# An antibody Fv against ribosomal protein S25e

The target is 30S ribosomal protein S25e from a Candidatus Bathyarchaeota archaeon.

Target sequence: MSQGPREKKVGAIEIPDPNSKEVMGALKSMKAITPTAVAAQFNLKVSAAKKMLEELESQNKIKLEASSSNLKVYSLVSS

Starting heavy and light chains, each numbered sequentially: VH: EVQLVESGGGLIQPGGSLRLSCVVSGFDVSKHGMSWIRQAPGKGLEWVSVILTSGSIYYADSVKGRFTISRDSSQNTLYLQMNSLRAEDTAVYYCARIGQGFDAWGQGTLVTVSS VL: DIQMTQSPSPLSASVGDRVTITCQASQDVFPFLNWYQQKPGKAPKLLIHDAKKLQAGVPSRFSGSGSGTDFTFTISSLQPEDIATYYCQQTFSTGSTFGGGTKVEIK

Computed backbone of the complex, before any changes:
């Protein structure tokens, strides 16, 4: 398993394309879509996860179900 | 009542430029995604460009670098600046509002690019 | 680019027939597929969004189904006013694409 300690940081972790099937597949498997859950899933800062979700909302792919000052919960617009 | 009215179409030679306008009423052009779609005579629908509420803008590969989408909230108008026009850009151009699909359309404006 | 293949095109049917149009995407578009009707000389009209959700005011004889790559649009009992061209549209990618259209004619 020793890939050399450098393997995991050789490439910077890229922010995934919010419009990729990888992102949509992950969101489809979530019971509740939150910035924290997305950040954990894709190893992102929460701020990047928030931007990803805002972009998807602007595209009408997710909808806001609940919101408070520091929490937004989304669902897919699919049935 | 929601209305979208396109204008600015006409006959132009290849290499020329036109600016299309889409004046909307019944909603704020900045509060919805907006798109341009075209239809060549006797052909199907082809998506051209979109501007989202986030400010993100996307273009079809066939028009990238030649066309620019924009909007002006004070005039409630969507624009398409078309440069370096080609014969294959000949089409009726529609503007459309993005809701849960393209749920409101104008009646279109004809652009003819002919030498 | 995501390619959308519609079939059949064209389609002839009798009044009262069940009409089925299919749309196949070159890759998974999840449920992000819409159906439009376009009558000659008119702008397209949205009938169904997100694969199966009927727009308000659209008659219940129209329906949609499917997800992923294979989608179906159905007119349960064809009416004379349903003569039109029908288009599918994927909206999963930011470069949304339309199918080639299916012209429905009454024989």
């Amino acid at each position: 398993m020793s890939q050399g300690p450098r393997e995991k940081k050789v490439g910077a972790i890229e922010i995934p394309d919010p419009n990729s099937k990888e992102v949509m597949g992950a969101l489809k498997s979530m019971k509740a879509i939150t910035p924290t859950a997305v950040a954990a899933q894709f190893n992102l800062k929460v701020s990047a996860a928030k931007k990803m979700l805002e972009e998807l909302e602007s595209q009408n792919k997710i909808k806001l179900e609940a919101s408070s000052s520091n929490l937004k919960v989304y669902s897919l617009v699919s049935s | 009542e929601v209305q979208l009215v396109e204008s600015g179409g006409g006959l132009i030679q290849p290499g020329g430029s036109l600016r299309l306008s889409c004046v909307v009423s019944g909603f704020d052009v900045s509060k919805h995604g907006m798109s341009w779609i075209r239809q060549a005579p006797g052909k199907g629908l082809e998506w051209v460009s979109v501007i989202l509420t986030s400010g993100s803008i996307y273009y079809a590969d066939s028009v990238k670098g030649r066309f620019t989408i924009s909007r002006d909230s004070s005039q409630n108008t969507l624009y398409l600046q078309m440069n370096s026009l080609r014969a294959e850009d000949t089409a009726v151009y529609y503007c459309a509002r993005i809701g849960q699909g393209f749920d409101a359309w104008g009646q279109g404006t004809l652009v003819t690019v002919s030498s | 680019d995501i390619q959308m293949t519609q079939s059949p095109s064209p389609l002839s049917a009798s009044v009262g027939d069940r009409v089925t149009i299919t749309c196949q995407a070159s890759q998974d578009v999840f449920p992000f597929l819409n159906w439009y009707q376009q009558k000659p000389g008119k702008a397209p009209k949205l009938l169904i969004h997100d694969a199966k959700k009927l727009q308000a005011g659209v008659p219940s004889r129209f329906s949609g189904s499917g997800s992923g790559t294979d989608f179906t649009f159905t007119i349960s009992s064809l009416q004379p006013e349903d003569i039109a061209t029908y288009y599918c549209q994927q909206t999963f990618s930011t470069g949304s694409t339309f199918g080639g259209g299916t012209k429905v004619e009454i024989k």

Nothing here is measured experimentally: all structures and effects on binding are computational predictions.

## Light CDR3 and the heavy-chain loops

Following a mutation of S to I at position 93 of the light chain, the first design is predicted to bind the target far less tightly than the starting design. The original serine, in CDR3, only grazes target K61, and with isoleucine the complex cannot be modeled reliably. So faint a contact does not explain the loss. One possibility is that a bulky, branched side chain disturbs the loop between light F92 and T94, both of which rest against the target. The serine stays.

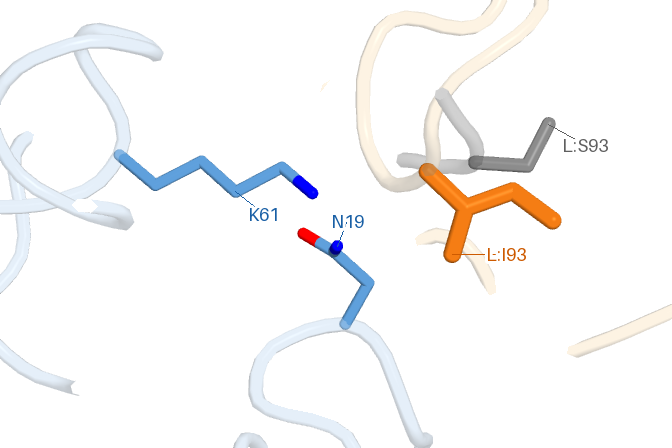
Light S to I at position 93, overlaid on the earlier design's pose near target N19 and K61, with the old side chain in gray, the new one in orange and target residues in blue. Here and below, any dashes link polar atoms that lie close in one sampled model; the text follows the consensus of the predictions, so the two can differ.

When T to N at position 53 of the heavy chain is modeled, the stability of the complex is essentially unaffected. The threonine in CDR2 just reaches target S58, while asparagine lies against it more fully. The new amide finds no hydrogen bond to the target, which may be why the closer contact adds little. The starting design remains the best design so far.

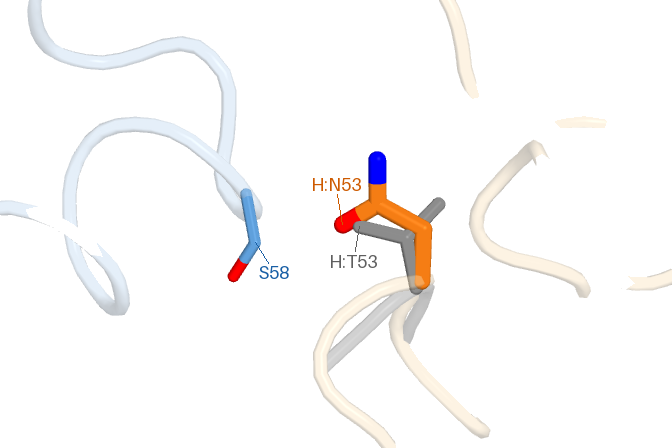
Heavy T to N at position 53, shown with target S58.

Predicted affinity following S to D at position 56 of the heavy chain turns out far lower. This CDR2 serine hydrogen-bonds to target E55, as do heavy S54 and Y58, and the aspartate design has no dependable binding arrangement. The likely cause is that a hydroxyl able to donate a hydrogen bond gives way to a carboxylate, which cannot do so and would repel the glutamate. The mutation is dropped.

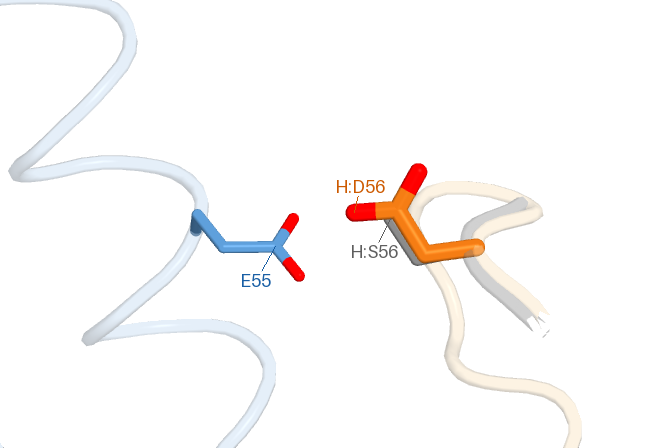
Heavy S to D at position 56, superimposed on the earlier design's pose beside target E55.

With G to T at position 99 of the heavy chain, the binder is expected to hold the target about as tightly as the best design so far. The glycine in CDR3 hydrogen-bonds to target N60 through its backbone, and threonine keeps that bond. There appears to be room for a small side chain here, but it brings no new interaction, and the glycine is retained.

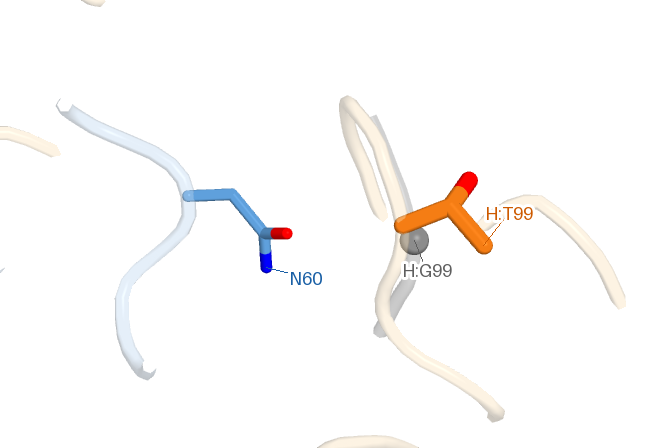
Heavy G to T at position 99, shown with target N60.

## Light CDR1 and positions around the rim

When F to G at position 30 of the light chain is modeled, the complex is destabilized. The phenylalanine in CDR1 lies across a target helix, covering K21, M24, G25 and K28. With glycine, the binder's placement on the target becomes uncertain. An aromatic ring suits this surface because the methionine and the long carbon stems of the lysines offer nonpolar contact, while G25 leaves space for a close approach. Losing that coverage probably accounts for the decline, and F30 stays.

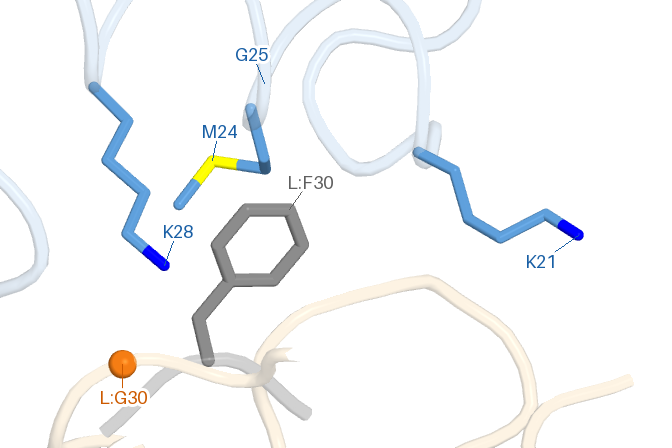
Light F to G at position 30, shown with target K21, M24, G25 and K28.

Computed affinity following two mutations, I to V at position 98 of the heavy chain and Q to H at position 55 of the light chain, turns out higher. Heavy position 98, in CDR3, only brushes target N60 with either side chain. Light position 55, in CDR2, has no lasting contact with the target before or after. Elsewhere, heavy S54 gains a hydrogen bond to target S58, suggesting a small shift in how the binder sits. Neither mutation is tested alone, so the gain belongs to the pair. Both are carried forward in what is now the best design so far.

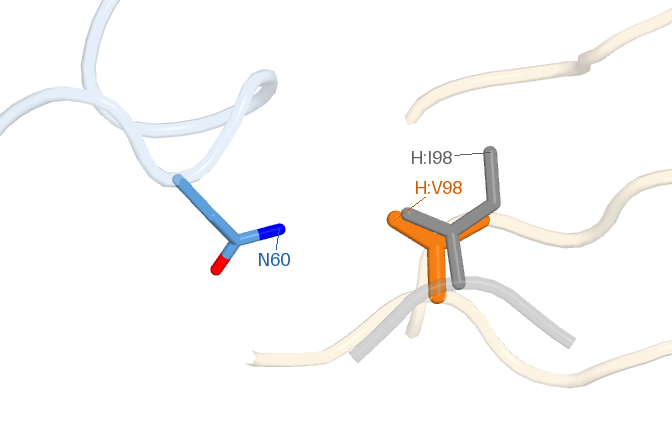
Heavy I to V at position 98, shown with target N60.

After D to E at position 28 and F to W at position 30, both in light CDR1, the binder is predicted to grip the target about as tightly as the best design so far. The aspartate lies at the edge of contact with target K21, whereas the longer glutamate forms a salt bridge with target K28. The tryptophan sits against target K28 and S79 and makes a backbone hydrogen bond with K28, but it gives up the phenylalanine's contacts with K21, M24 and G25. Light P31 also comes to rest on target L76. The new interactions seem to offset the lost coverage of the helix, and neither mutation is kept.

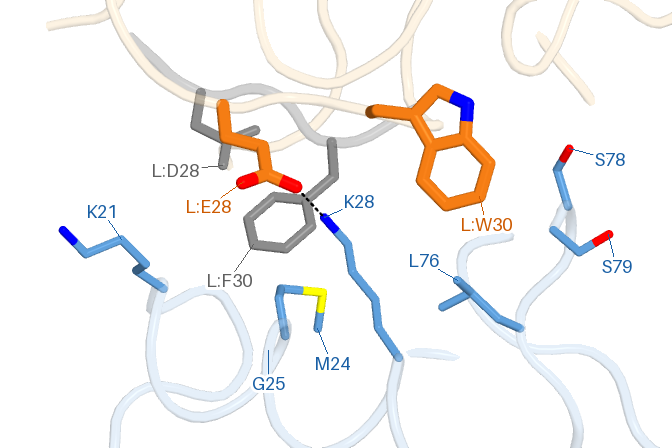
Light D to E at position 28 and F to W at position 30, shown with target K21, M24, G25, K28, L76, S78 and S79.

Modeling P to V at position 31 of the light chain leaves the complex about as stable as before. Both side chains sit against S78, in the loop at the end of the target sequence. A compact nonpolar residue appears sufficient at this CDR1 position, with no evident need for proline's rigid ring. Valine offers no advantage, so the proline remains.

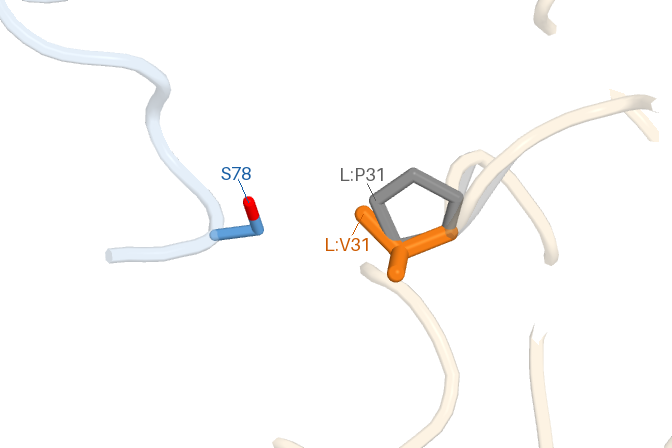
Light P to V at position 31, shown with target S78.

## The light-chain aromatics and their neighbors

Predicted affinity following F to W at position 32 and F to T at position 92, both in the light chain, turns out far lower. F32, in CDR1, contacts target M24 and K61. Tryptophan keeps these, extends to K28 and L76, and hydrogen-bonds to the K61 backbone. F92, in CDR3, covers target K21 and M24 and has a backbone hydrogen bond with K61, but threonine retains only the M24 contact. Light D28 gains a salt bridge with target K28, while light F30 slips off K21 and M24 and heavy S54 loses its bond to S58.

The added contacts evidently fail to make up for disrupting the aromatic cluster around target K21 and M24. The damage cannot be assigned to either mutation alone, and both are discarded.

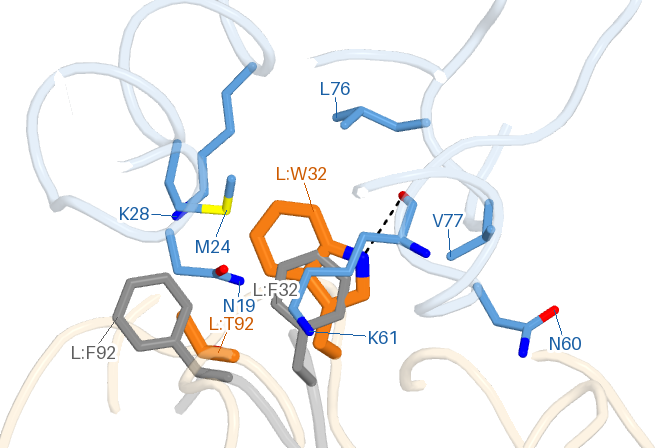
Light F to W at position 32 and F to T at position 92, shown with target N19, M24, K28, N60, K61, L76 and V77.

Following G to V at position 95 of the light chain, the binder is expected to bind the target more tightly. Neither residue makes a sustained contact with the target, so the contacts do not explain the gain. Valine allows fewer backbone conformations than glycine and may steady the CDR3 loop that presents F92 and T94. The mutation is kept, making this the best design so far.

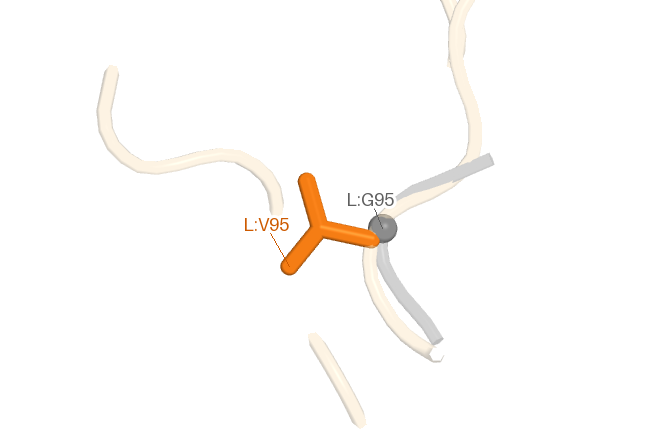
Light G to V at position 95, with no target residue near enough to be drawn.

When G to T at position 99 of the heavy chain is modeled together with T to D at position 94 of the light chain, the complex is strongly destabilized. In the best design so far, heavy G99 only skims target N60, and light T94 rests on target N19. The double mutant yields no trustworthy placement. Because the heavy mutation is neutral in the starting design, suspicion falls on the aspartate, whose charge may be costly to bury against N19. The background has changed since that test, however, so the cause remains uncertain. Neither mutation is carried forward.

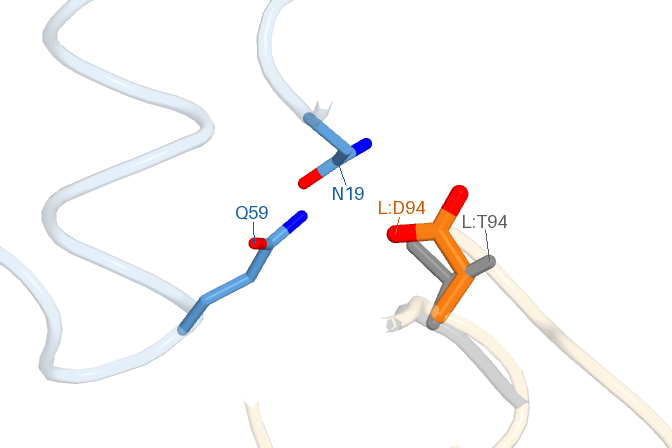
Light T to D at position 94, overlaid on the earlier design's pose near target N19 and Q59.

Computed affinity following D to V at position 28 of the light chain is far lower. The aspartate makes only marginal contact with target K21, yet with valine the model no longer settles on a credible complex. A negative charge may matter beside target K21 and K28 even without close contact, which would fit the tolerance of glutamate in the earlier paired design. Valine could also alter the shape of CDR1. The aspartate stays.

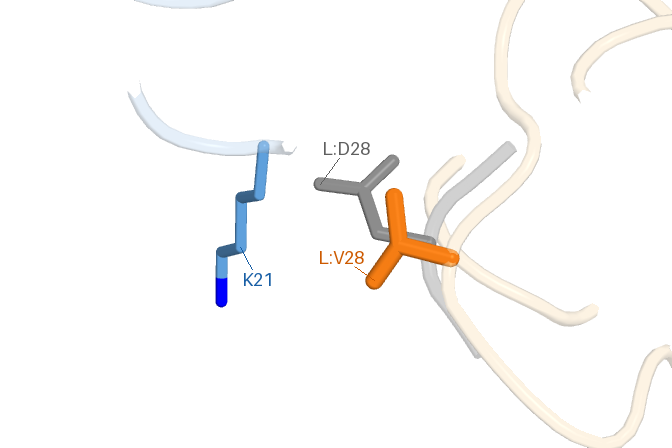
Light D to V at position 28, superimposed on the earlier design's pose beside target K21.

## Heavy CDR2 and light CDR3

With L to I at position 52 of the heavy chain and F to Y at position 92 of the light chain, the binder is predicted to bind far less tightly. The leucine lies against target S58 and Q59, whereas isoleucine only grazes these residues and E55. The tyrosine keeps the M24 contact and the backbone bond with target K61, but trades nonpolar contact with K21 for hydrogen bonds to the backbone of target N19 and K21. Light T94 loses its contact with N19, and light D50 gains one with target V77.

Both mutations look conservative, yet each loosens some close packing, and the new hydrogen bonds apparently do not compensate. Either or both could be responsible, and both are dropped.

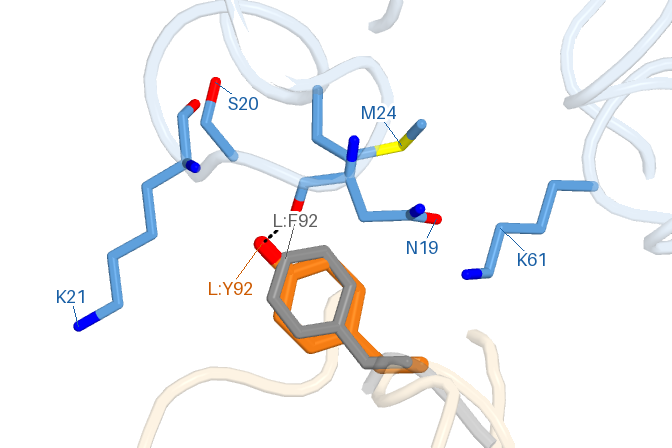
Light F to Y at position 92, shown with target N19, S20, K21, M24 and K61.

When L to Y at position 52 of the heavy chain is modeled, the complex is stabilized. Tyrosine contacts the same target residues as leucine, S58 and Q59, and its broad ring may cover this part of the helix better. The gain comes despite the loss of hydrogen bonds from heavy Y58 to target E55 and from light K53 to the backbone of target V77, so those bonds appear dispensable in this setting. The tyrosine is kept, and this becomes the best design so far.

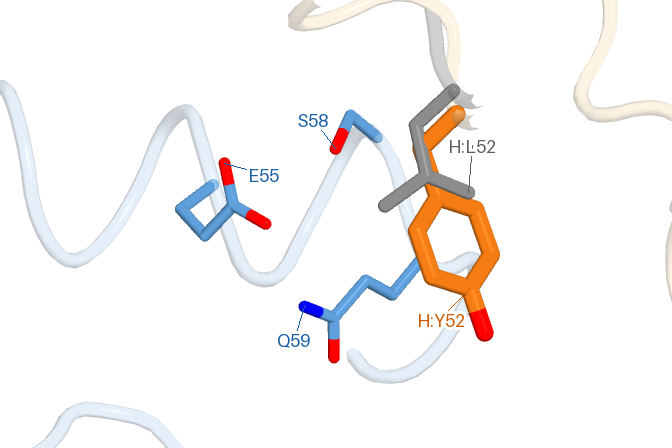
Heavy L to Y at position 52, shown with target E55, S58 and Q59.

Predicted affinity following T to L at position 53 of the heavy chain turns out about the same. Leucine turns threonine's glancing contact with target S58 into a fuller one, much as asparagine does earlier. Since neither a polar nor a nonpolar replacement helps, extra contact from this position seems to count for little. The threonine stays.

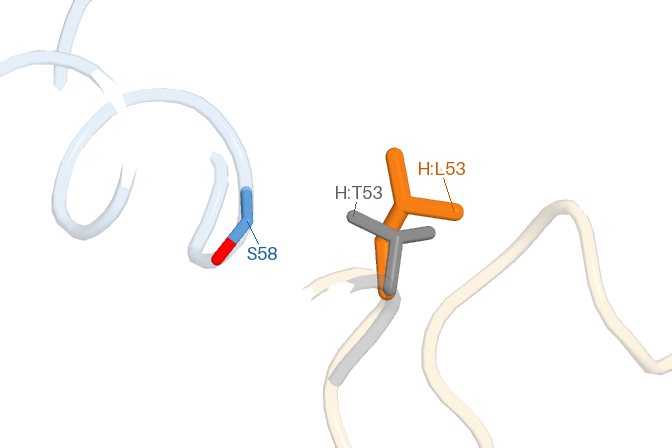
Heavy T to L at position 53, shown with target S58.

## The whole interface

The best design overall carries L to Y at position 52 and I to V at position 98 of the heavy chain, with Q to H at position 55 and G to V at position 95 of the light chain. It is predicted to bind far more tightly than the starting design, and its interface is modeled with confidence.

Final sequences: VH: EVQLVESGGGLIQPGGSLRLSCVVSGFDVSKHGMSWIRQAPGKGLEWVSVIYTSGSIYYADSVKGRFTISRDSSQNTLYLQMNSLRAEDTAVYYCARVGQGFDAWGQGTLVTVSS VL: DIQMTQSPSPLSASVGDRVTITCQASQDVFPFLNWYQQKPGKAPKLLIHDAKKLHAGVPSRFSGSGSGTDFTFTISSLQPEDIATYYCQQTFSTVSTFGGGTKVEIK

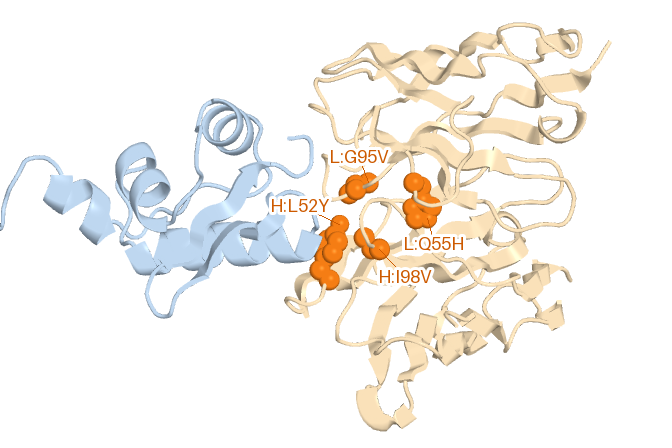
The whole final complex, with the target in pale blue, the binder in pale orange and side chains that differ from the start as orange spheres.

The predictions favor aromatic coverage of the target helix bearing K21 and M24. Light F30 spans K21, M24, G25 and K28, light F32 meets M24 and K61, and light F92 covers K21 and M24 while making a backbone hydrogen bond with K61. Phenylalanine is the best-supported choice at each, although tryptophan at light 30 is tolerated alongside glutamate at light 28. Around this cluster, the models favor an acidic residue at light 28, a compact one at light 31 against target S78, serine at light 93 and threonine at light 94 against target N19.

On the helix bearing E55, the predictions favor tyrosine at heavy 52 against target S58 and Q59, with small hydrogen-bond donors at heavy 54 and 56 facing E55. Heavy 53 is permissive. Positions with little or no target contact also matter, as valine at light 95 and the pairing of heavy V98 with light H55 suggest.

The predictions argue against a negative charge facing target E55, removal of the ring at light 30, and branched nonpolar residues at light 28 or 93. Aspartate at light 94, isoleucine at heavy 52, and the replacements tried at light 32 and 92 also call for caution, though each is seen only in a pair. New hydrogen bonds or salt bridges bring no predicted gain in the designs that give up aromatic packing on target K21 and M24.